# Reshaping a nanobody against a conserved secreted protein from Cyanophyceae

The target is a conserved secreted protein from Cyanophyceae: MNFRSLSAAAALGGASLLSLTAPVQAQAPVPAAQVRALNLARNTAVRENGGLTMYRPQPCMFNTGDGGGECMISNTAQGFTFKFLGGKPGWPENGSNPTTETEIQIAPDGRSVNQIIYNGSPR

The starting nanobody, numbered sequentially rather than by an antibody scheme: EVQLVESGGGLVQPGGSLTLSCAASGFTFSDYEMAWYRQAPGKKRELVAFIDIDGSTFYMDSVKGRFTISRDNAKNSVYLQMNSLRAEDTAVYYCAANDVESATLSWGQGTLVTVSS

The two are predicted to dock like this:
Amino acid sequence: MNFRSLSAAAALGGASLLSLTAPVQAQAPVPAAQVRALNLARNTAVRENGGLTMYRPQPCMFNTGDGGGECMISNTAQGFTFKFLGGKPGWPENGSNPTTETEIQIAPDGRSVNQIIYNGSPR
Amino acid sequence: EVQLVESGGGLVQPGGSLTLSCAASGFTFSDYEMAWYRQAPGKKRELVAFIDIDGSTFYMDSVKGRFTISRDNAKNSVYLQMNSLRAEDTAVYYCAANDVESATLSWGQGTLVTVSS
Repeated sequence: MNFRSLSAAAALGGASLLSLTAPVQAQAPVPAAQVRALNLARNTAVRENGGLTMYRPQPCMFNTGDGGGECMISNTAQGFTFKFLGGKPGWPENGSNPTTETEIQIAPDGRSVNQIIYNGSPR
Repeated sequence: EVQLVESGGGLVQPGGSLTLSCAASGFTFSDYEMAWYRQAPGKKRELVAFIDIDGSTFYMDSVKGRFTISRDNAKNSVYLQMNSLRAEDTAVYYCAANDVESATLSWGQGTLVTVSS
């Protein structure tokens, strides 16, 4: 994490010529392997639970810009592990209860499923 | 090559409305999941709204009922209608496209929305 702060006082009531504030920290890009892993984990859950006409995974599984958000519970040398709820189409927006919980580990390169750890009724 | 260009940002008073547009090119638009993200100063970029290829949508809780995402596949565009705007909605808004099959995530340059009296 880099912090840079450069400040110079303005002279003579005019705009400061050298007054700089520290930049807001840029959010790091999500690694390509993590994006692949998220898509694969979501698509695997969709396939296992009857397709998008029967099943909708938790919204964080669509959060590719944050690499799965709270749905990604670990990232180790063994791979990416996602744990998430699912429900019928329209869930969670329609206020219904989730019907499914899924936990899946994806290989570190994001290209294969190591293990479907759990896929069933919410634990 | 995927290109996403946002427009429609600006200065608006609390309670006001804005429509953001995202024009897409360089891909088969109807095959992509589309989303709007936002990043406020000092915060992480966060998902605001999502629309998949069949038109199903999701919203973060803080914008639900106020924001509406839509897509027009004939115009290769995705929109965010923002109503009842609050100061906390001030952020740079980004359009994002996810090709589910290739696992490719693409971003636009962003458009600034400022909600201020």

All structures and binding effects here are computational predictions, not experimental measurements.

## Trial 1: p.Asn98Asp and p.Ala103Gly

Both swaps fall in the binder's CDR3 loop, where Asn98 hydrogen-bonds to target Asn39 and rests against Thr64, and Ala103 leans on target Arg36. With the pair, the complex is predicted to hold about as well as before, so the starting design remains the running best.

The binder shifts, leaving Asp98 grazing target Asn39 and Gly103 grazing target Val35. Binder Tyr37 loses its hydrogen bonds to target Asn63, Thr64 and Gly65. The contacts do not explain why these losses cost so little.

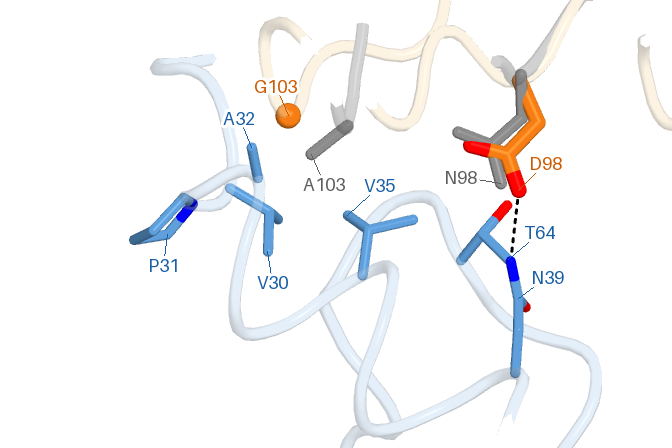
Swaps p.Asn98Asp and p.Ala103Gly near target Val35, Asn39 and Thr64, with the old binder overlaid on the new pose (old side chains gray, new orange, target blue). Dashes in these pictures mark polar contacts in a single prediction; the description keeps to bonds found in a majority of the models.

## Trial 2: p.Asn98Gln

This swap lengthens the CDR3 amide that bonds to target Asn39. When it is applied, contact with the target should weaken, so Asn98 stays. No reliable pose emerges, though the extra carbon may carry the amide past its partner.

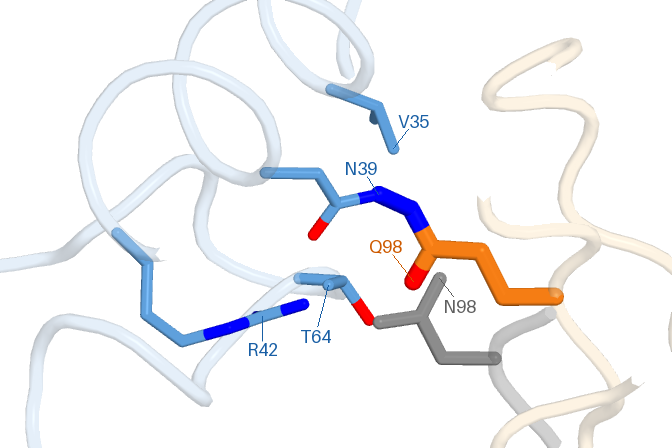
Swap p.Asn98Gln beside target Val35, Asn39, Arg42 and Thr64.

## Trial 3: p.Glu33Tyr and p.Phe58Glu

Glu33 in CDR1 forms a salt bridge with target Arg42, while Phe58 in CDR2 covers target Pro59, Phe62 and Glu93. This variant is probably looser than the running best and is dropped. Its placement is uncertain. Either losing the charge pair or putting a carboxylate on a largely nonpolar patch could be responsible.

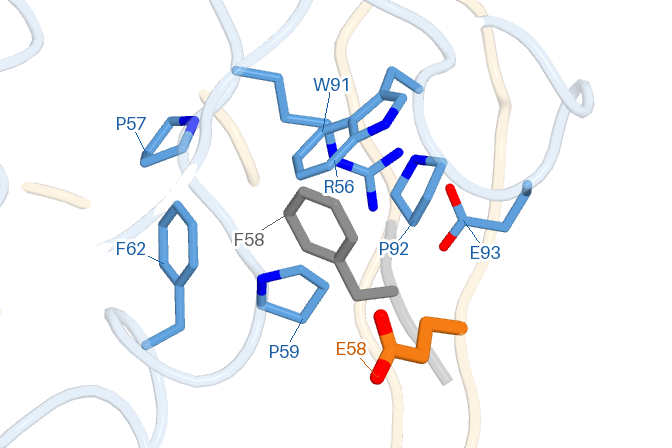
Swap p.Phe58Glu near target Pro59, Phe62 and Glu93.

## Trial 4: p.Ala103Gly

Now made alone, this swap removes the CDR3 methyl group that sits against target Arg36. Carrying it, the nanobody is predicted to bind more strongly and becomes the running best.

Gly103 only brushes target Ala32, Val35, Arg36 and Asn39, but the backbone of binder Ser102 gains a hydrogen bond to Arg36. Framework Arg45 and Leu47 also settle against target Gln27 and Phe62, respectively. Glycine plausibly lets the loop fit closer to the target helix.

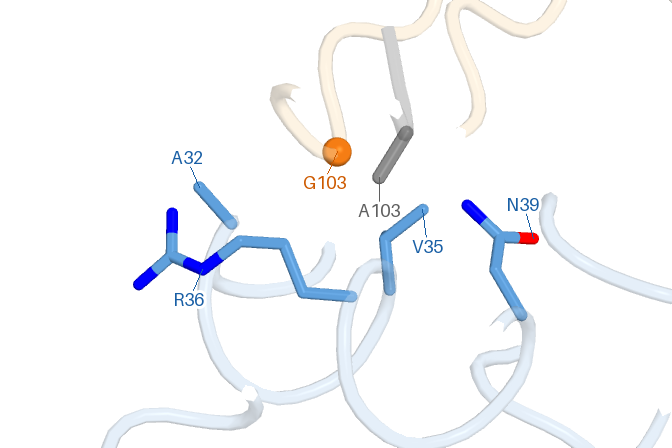
Swap p.Ala103Gly facing target Ala32, Val35, Arg36 and Asn39.

## Trial 5: p.Phe50Tyr and p.Leu105His

Phe50 in CDR2 meets target Phe62, and Leu105 in CDR3 lies against target Val35 and Thr64. Relative to the running best, predicted binding deteriorates, and neither swap is kept.

Tyr50 still meets Phe62. His105 hydrogen-bonds to target Thr64 and the Gly65 backbone but leaves Val35, and binder Arg45 loses its packing against target Gln27. The new bonds may not repay the cost of burying polar groups.

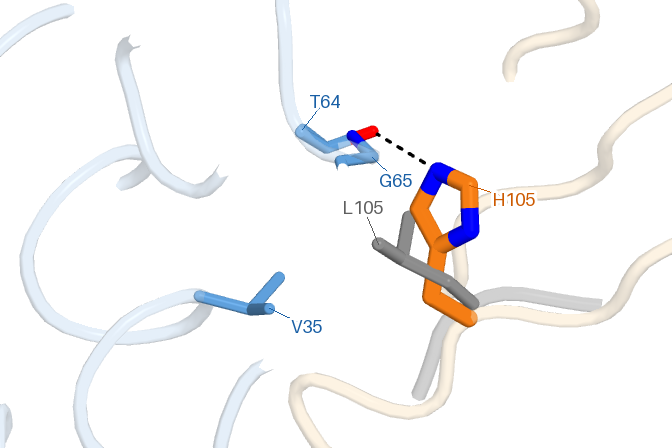
Swap p.Leu105His beside target Val35, Thr64 and Gly65.

## Trial 6: p.Asp52Tyr and p.Ser102Gly

Asp52 in CDR2 hardly reaches target Leu52, while Ser102 in CDR3 bonds to target Arg36 through its backbone. Owing to these swaps, the modelled complex strengthens, and both join the running best.

Tyr52 hydrogen-bonds to target Arg42 and nestles against Leu52 and Phe62, while Gly102 retains the backbone bond. A ring with a polar tip seems suited to this mixed surface, although the swaps' contributions cannot be separated.

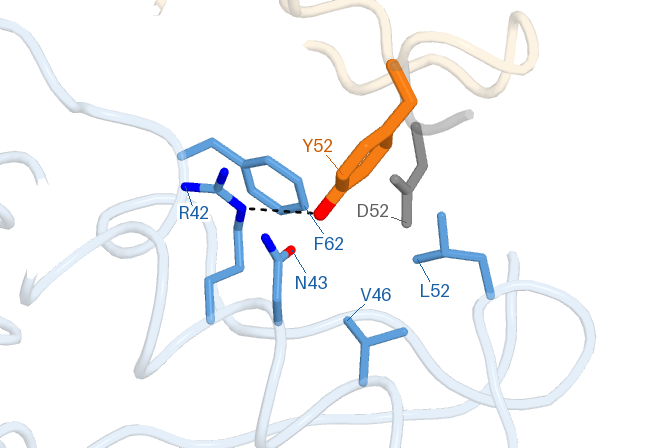
Swap p.Asp52Tyr among target Arg42, Asn43, Leu52 and Phe62.

## Trial 7: p.Ser56Pro and p.Glu101Arg

Ser56 in CDR2 skims target Leu52, and Glu101 in CDR3 has only glancing contact with target Arg36 and Arg111. When both swaps are applied, binding is expected to strengthen, making this the running best.

Pro56 now presses against target Leu52, and the Arg101 backbone hydrogen-bonds to target Arg111. Either could help. Charge pairing is an unlikely explanation, since the new arginine neighbours positive target residues.

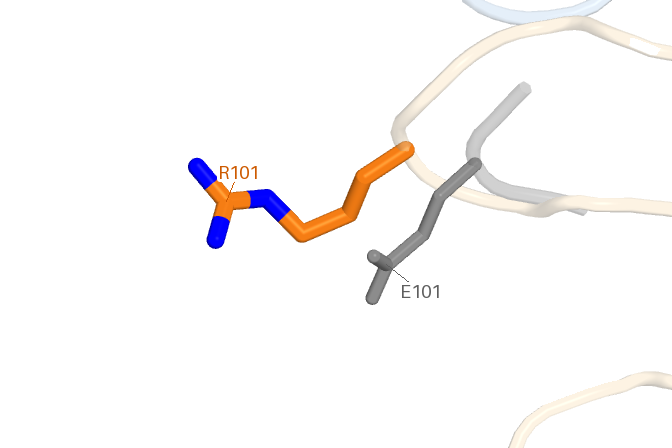
Swap p.Glu101Arg, with no target residue close enough to be drawn.

## Trial 8: p.Tyr52His and p.Asp99Thr

In the running best, binder Tyr52 hydrogen-bonds to both target Arg42 and Asn43 and covers Leu52 and Phe62. Asp99 in CDR3 just reaches target Asn39. Carrying these swaps, the nanobody is predicted to bind far more weakly, so both are discarded. No dependable pose shows why, but histidine may be too short to replace tyrosine's contacts.

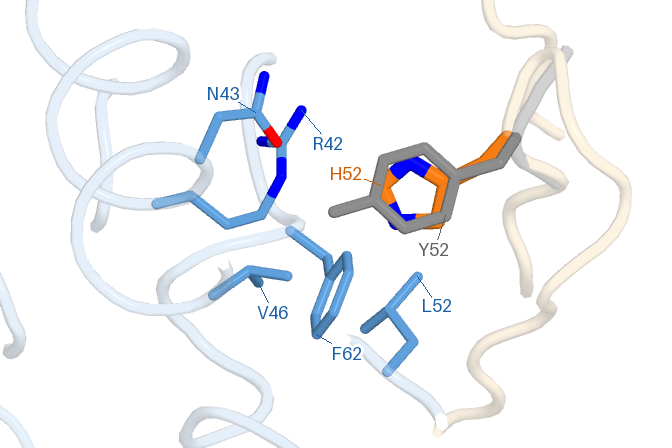
Swap p.Tyr52His overlaid on the earlier pose, near target Arg42, Asn43, Leu52 and Phe62.

## Trial 9: p.Tyr52Leu and p.Phe58Met

Two CDR2 rings are replaced: Tyr52, which bonds to target Arg42 and Asn43, and Phe58, now lying on target Leu52, Arg56 and Phe62. Against the running best, computed binding deteriorates, and the rings stay.

The new leucine keeps only target Phe62, while Met58 meets target Arg56, Pro59 and Phe62. Binder Leu47 loses Phe62, and binder Arg101 loses its backbone bond. Aliphatic chains may fill this patch less well, and leucine's side chain cannot hydrogen-bond.

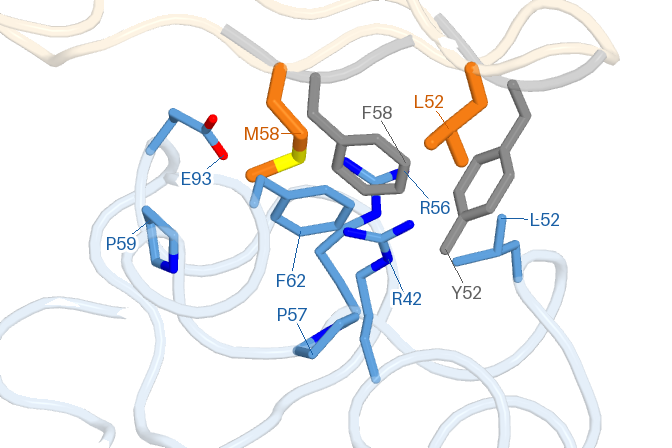
Swaps p.Tyr52Leu and p.Phe58Met near target Arg42, Leu52, Arg56, Pro59 and Phe62.

## Trial 10: p.Gly102Trp

Gly102 in CDR3 holds target Arg36 through a backbone hydrogen bond. Owing to the swap, the predicted complex weakens, so glycine is retained. Trp102 preserves that bond, but neighbouring Arg101 loses its own to target Arg111, suggesting that the bulk disturbs the loop.

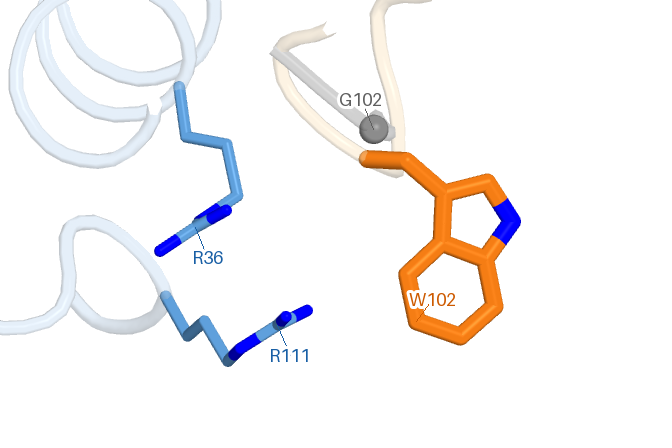
Swap p.Gly102Trp beside target Arg36 and Arg111.

## Trial 11: p.Tyr52Trp

This swap enlarges the CDR2 ring that links target Arg42, Asn43, Leu52 and Phe62. When it is applied, modelled contact with the target weakens sharply, and Tyr52 stays.

Trp52 lies against target Arg42, Leu52 and Phe62 without tyrosine's hydrogen bonds, and binder Arg101 again loses its bond. As a lone swap, it suggests that an aromatic surface is not enough: tyrosine's shape and hydroxyl probably matter.

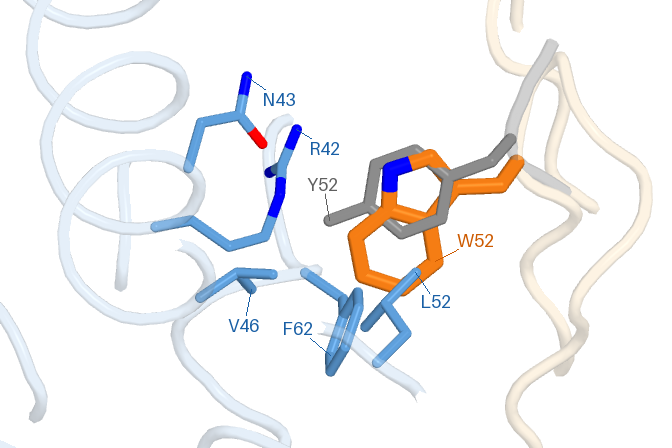
Swap p.Tyr52Trp among target Arg42, Asn43, Leu52 and Phe62.

## Trial 12: p.Tyr52Ile and p.Arg101Ile

Isoleucine replaces both binder Tyr52, bonded to target Arg42 and Asn43, and binder Arg101, whose backbone bonds to target Arg111. The prediction flags this pair as looser than the running best, so it is set aside.

Ile52 keeps only the nonpolar contacts with target Leu52 and Phe62, and Ile101 merely grazes target Arg36. The pose shifts: binder Tyr59 and Lys64 gain hydrogen bonds to target Glu93, and binder Asp61 escapes that like charge, but binder Leu47 and Pro56 lose target Phe62 and Leu52, respectively. The gains apparently fall short of the losses.

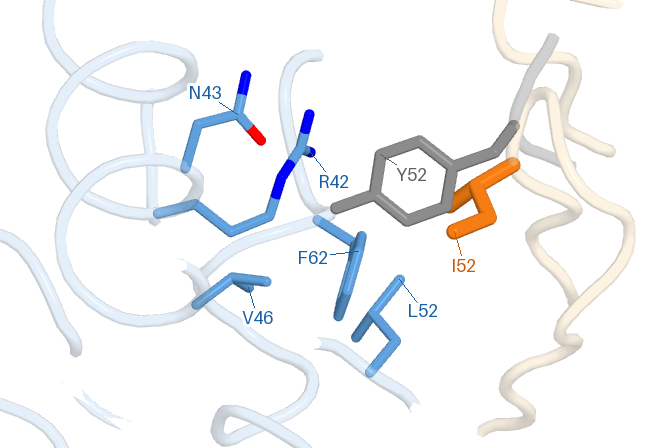
Swap p.Tyr52Ile near target Arg42, Asn43, Leu52 and Phe62.

## Trial 13: p.Pro56Ser and p.Phe58Asp

In CDR2, Pro56 and Phe58 share target Leu52, and Phe58 also covers target Arg56 and Phe62. Carrying both swaps, the nanobody is expected to be a much weaker binder and is not taken forward. Its pose is unresolved, but small polar side chains would plausibly leave this greasy patch poorly covered.

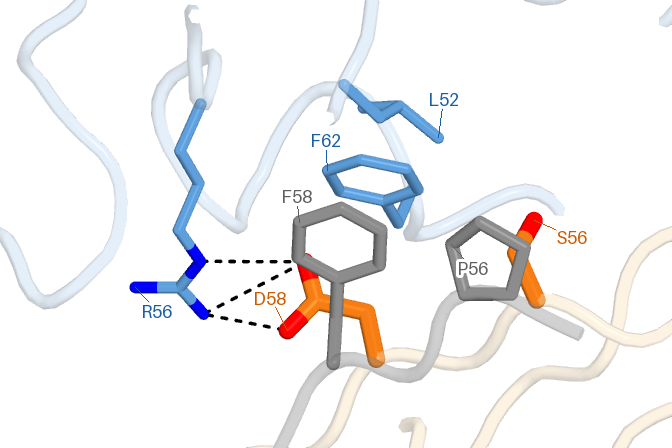
Swaps p.Pro56Ser and p.Phe58Asp near target Leu52, Arg56 and Phe62.

## Trial 14: p.Val100Tyr and p.Gly103Lys

In CDR3, Val100 rests on target Asn39 and bonds to it through the backbone, while Gly103 skims target Ala32, Val35 and Arg36. Relative to the running best, predicted binding deteriorates steeply, and both swaps are dropped. Large side chains may crowd the target helix, though there is no trustworthy pose to confirm it.

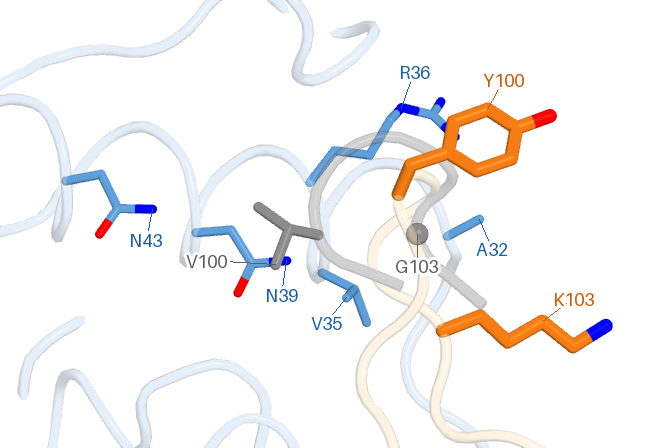
Swaps p.Val100Tyr and p.Gly103Lys overlaid on the earlier pose, near target Ala32, Val35, Arg36 and Asn39.

## Trial 15: p.Val100Glu and p.Gly102Tyr

The CDR3 backbone at Val100 and Gly102 bonds to target Asn39 and Arg36, respectively. Owing to these swaps, the computed complex weakens, leaving the running best unchanged.

Glu100 still touches target Asn39 but trades that backbone bond for a hydrogen bond to target Asn43. Tyr102 keeps its bond. The trade may be a poor one, or the loop may again resist a large residue at 102.

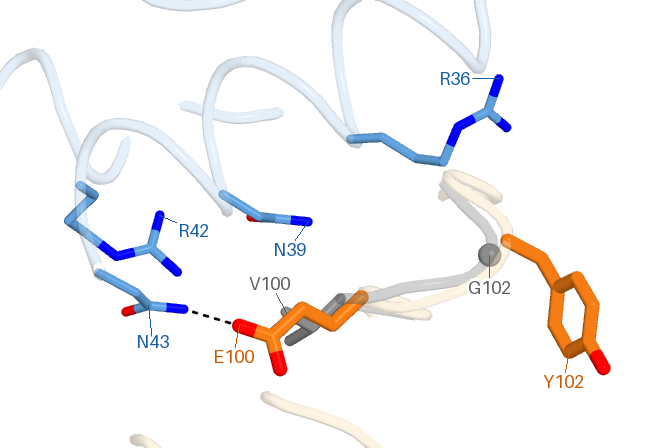
Swaps p.Val100Glu and p.Gly102Tyr beside target Arg36, Asn39, Arg42 and Asn43.

## Trial 16: p.Gly103Tyr and p.Leu105Asn

In CDR3, Gly103 lightly contacts target Ala32, Val35 and Arg36, and Leu105 leans on target Thr64. When these swaps are applied, binding is predicted to weaken greatly, so neither is kept. The pose is too uncertain to read, but crowding at 103 and lost nonpolar contact at 105 are both plausible causes.

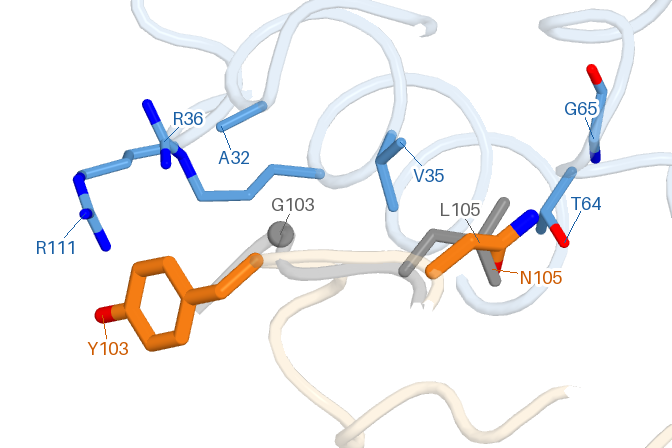
Swaps p.Gly103Tyr and p.Leu105Asn overlaid on the earlier pose, near target Ala32, Val35, Arg36 and Thr64.

## What this target wants

The overall best carries p.Asp52Tyr, p.Ser56Pro, p.Glu101Arg, p.Ser102Gly and p.Ala103Gly. It is predicted to bind far better than the start, with a confidently modelled interface.

Its sequence: EVQLVESGGGLVQPGGSLTLSCAASGFTFSDYEMAWYRQAPGKKRELVAFIYIDGPTFYMDSVKGRFTISRDNAKNSVYLQMNSLRAEDTAVYYCAANDVRGGTLSWGQGTLVTVSS

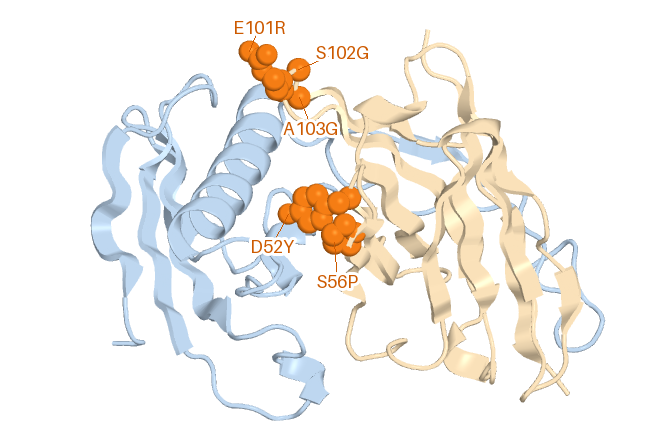
The whole final complex, with the target pale blue, the binder pale orange and side chains that differ from the start as orange spheres.

Around target Leu52 and Phe62, the predictions favor a largely nonpolar cluster of binder Leu47, Phe50, Tyr52, Pro56 and Phe58. Tyrosine looks especially suitable at 52 because it also hydrogen-bonds to target Arg42 and Asn43, alongside the salt bridge from binder Glu33 to Arg42.

Along the target helix bearing Arg36 and Asn39, they favor a CDR3 that binds largely through its backbone at 100–102, with a short amide at 98, valine at 100 and glycines at 102 and 103. Binder Leu105 and the untested framework residues Tyr37 and Trp107 hold the target's Asn63–Gly65 loop.

The predictions argue against lengthening binder Asn98 or placing tryptophan at 52 or 102. Paired swaps also caution, less directly, against other replacements for Tyr52, acids at 58, bulk at 103 and polar side chains at 105.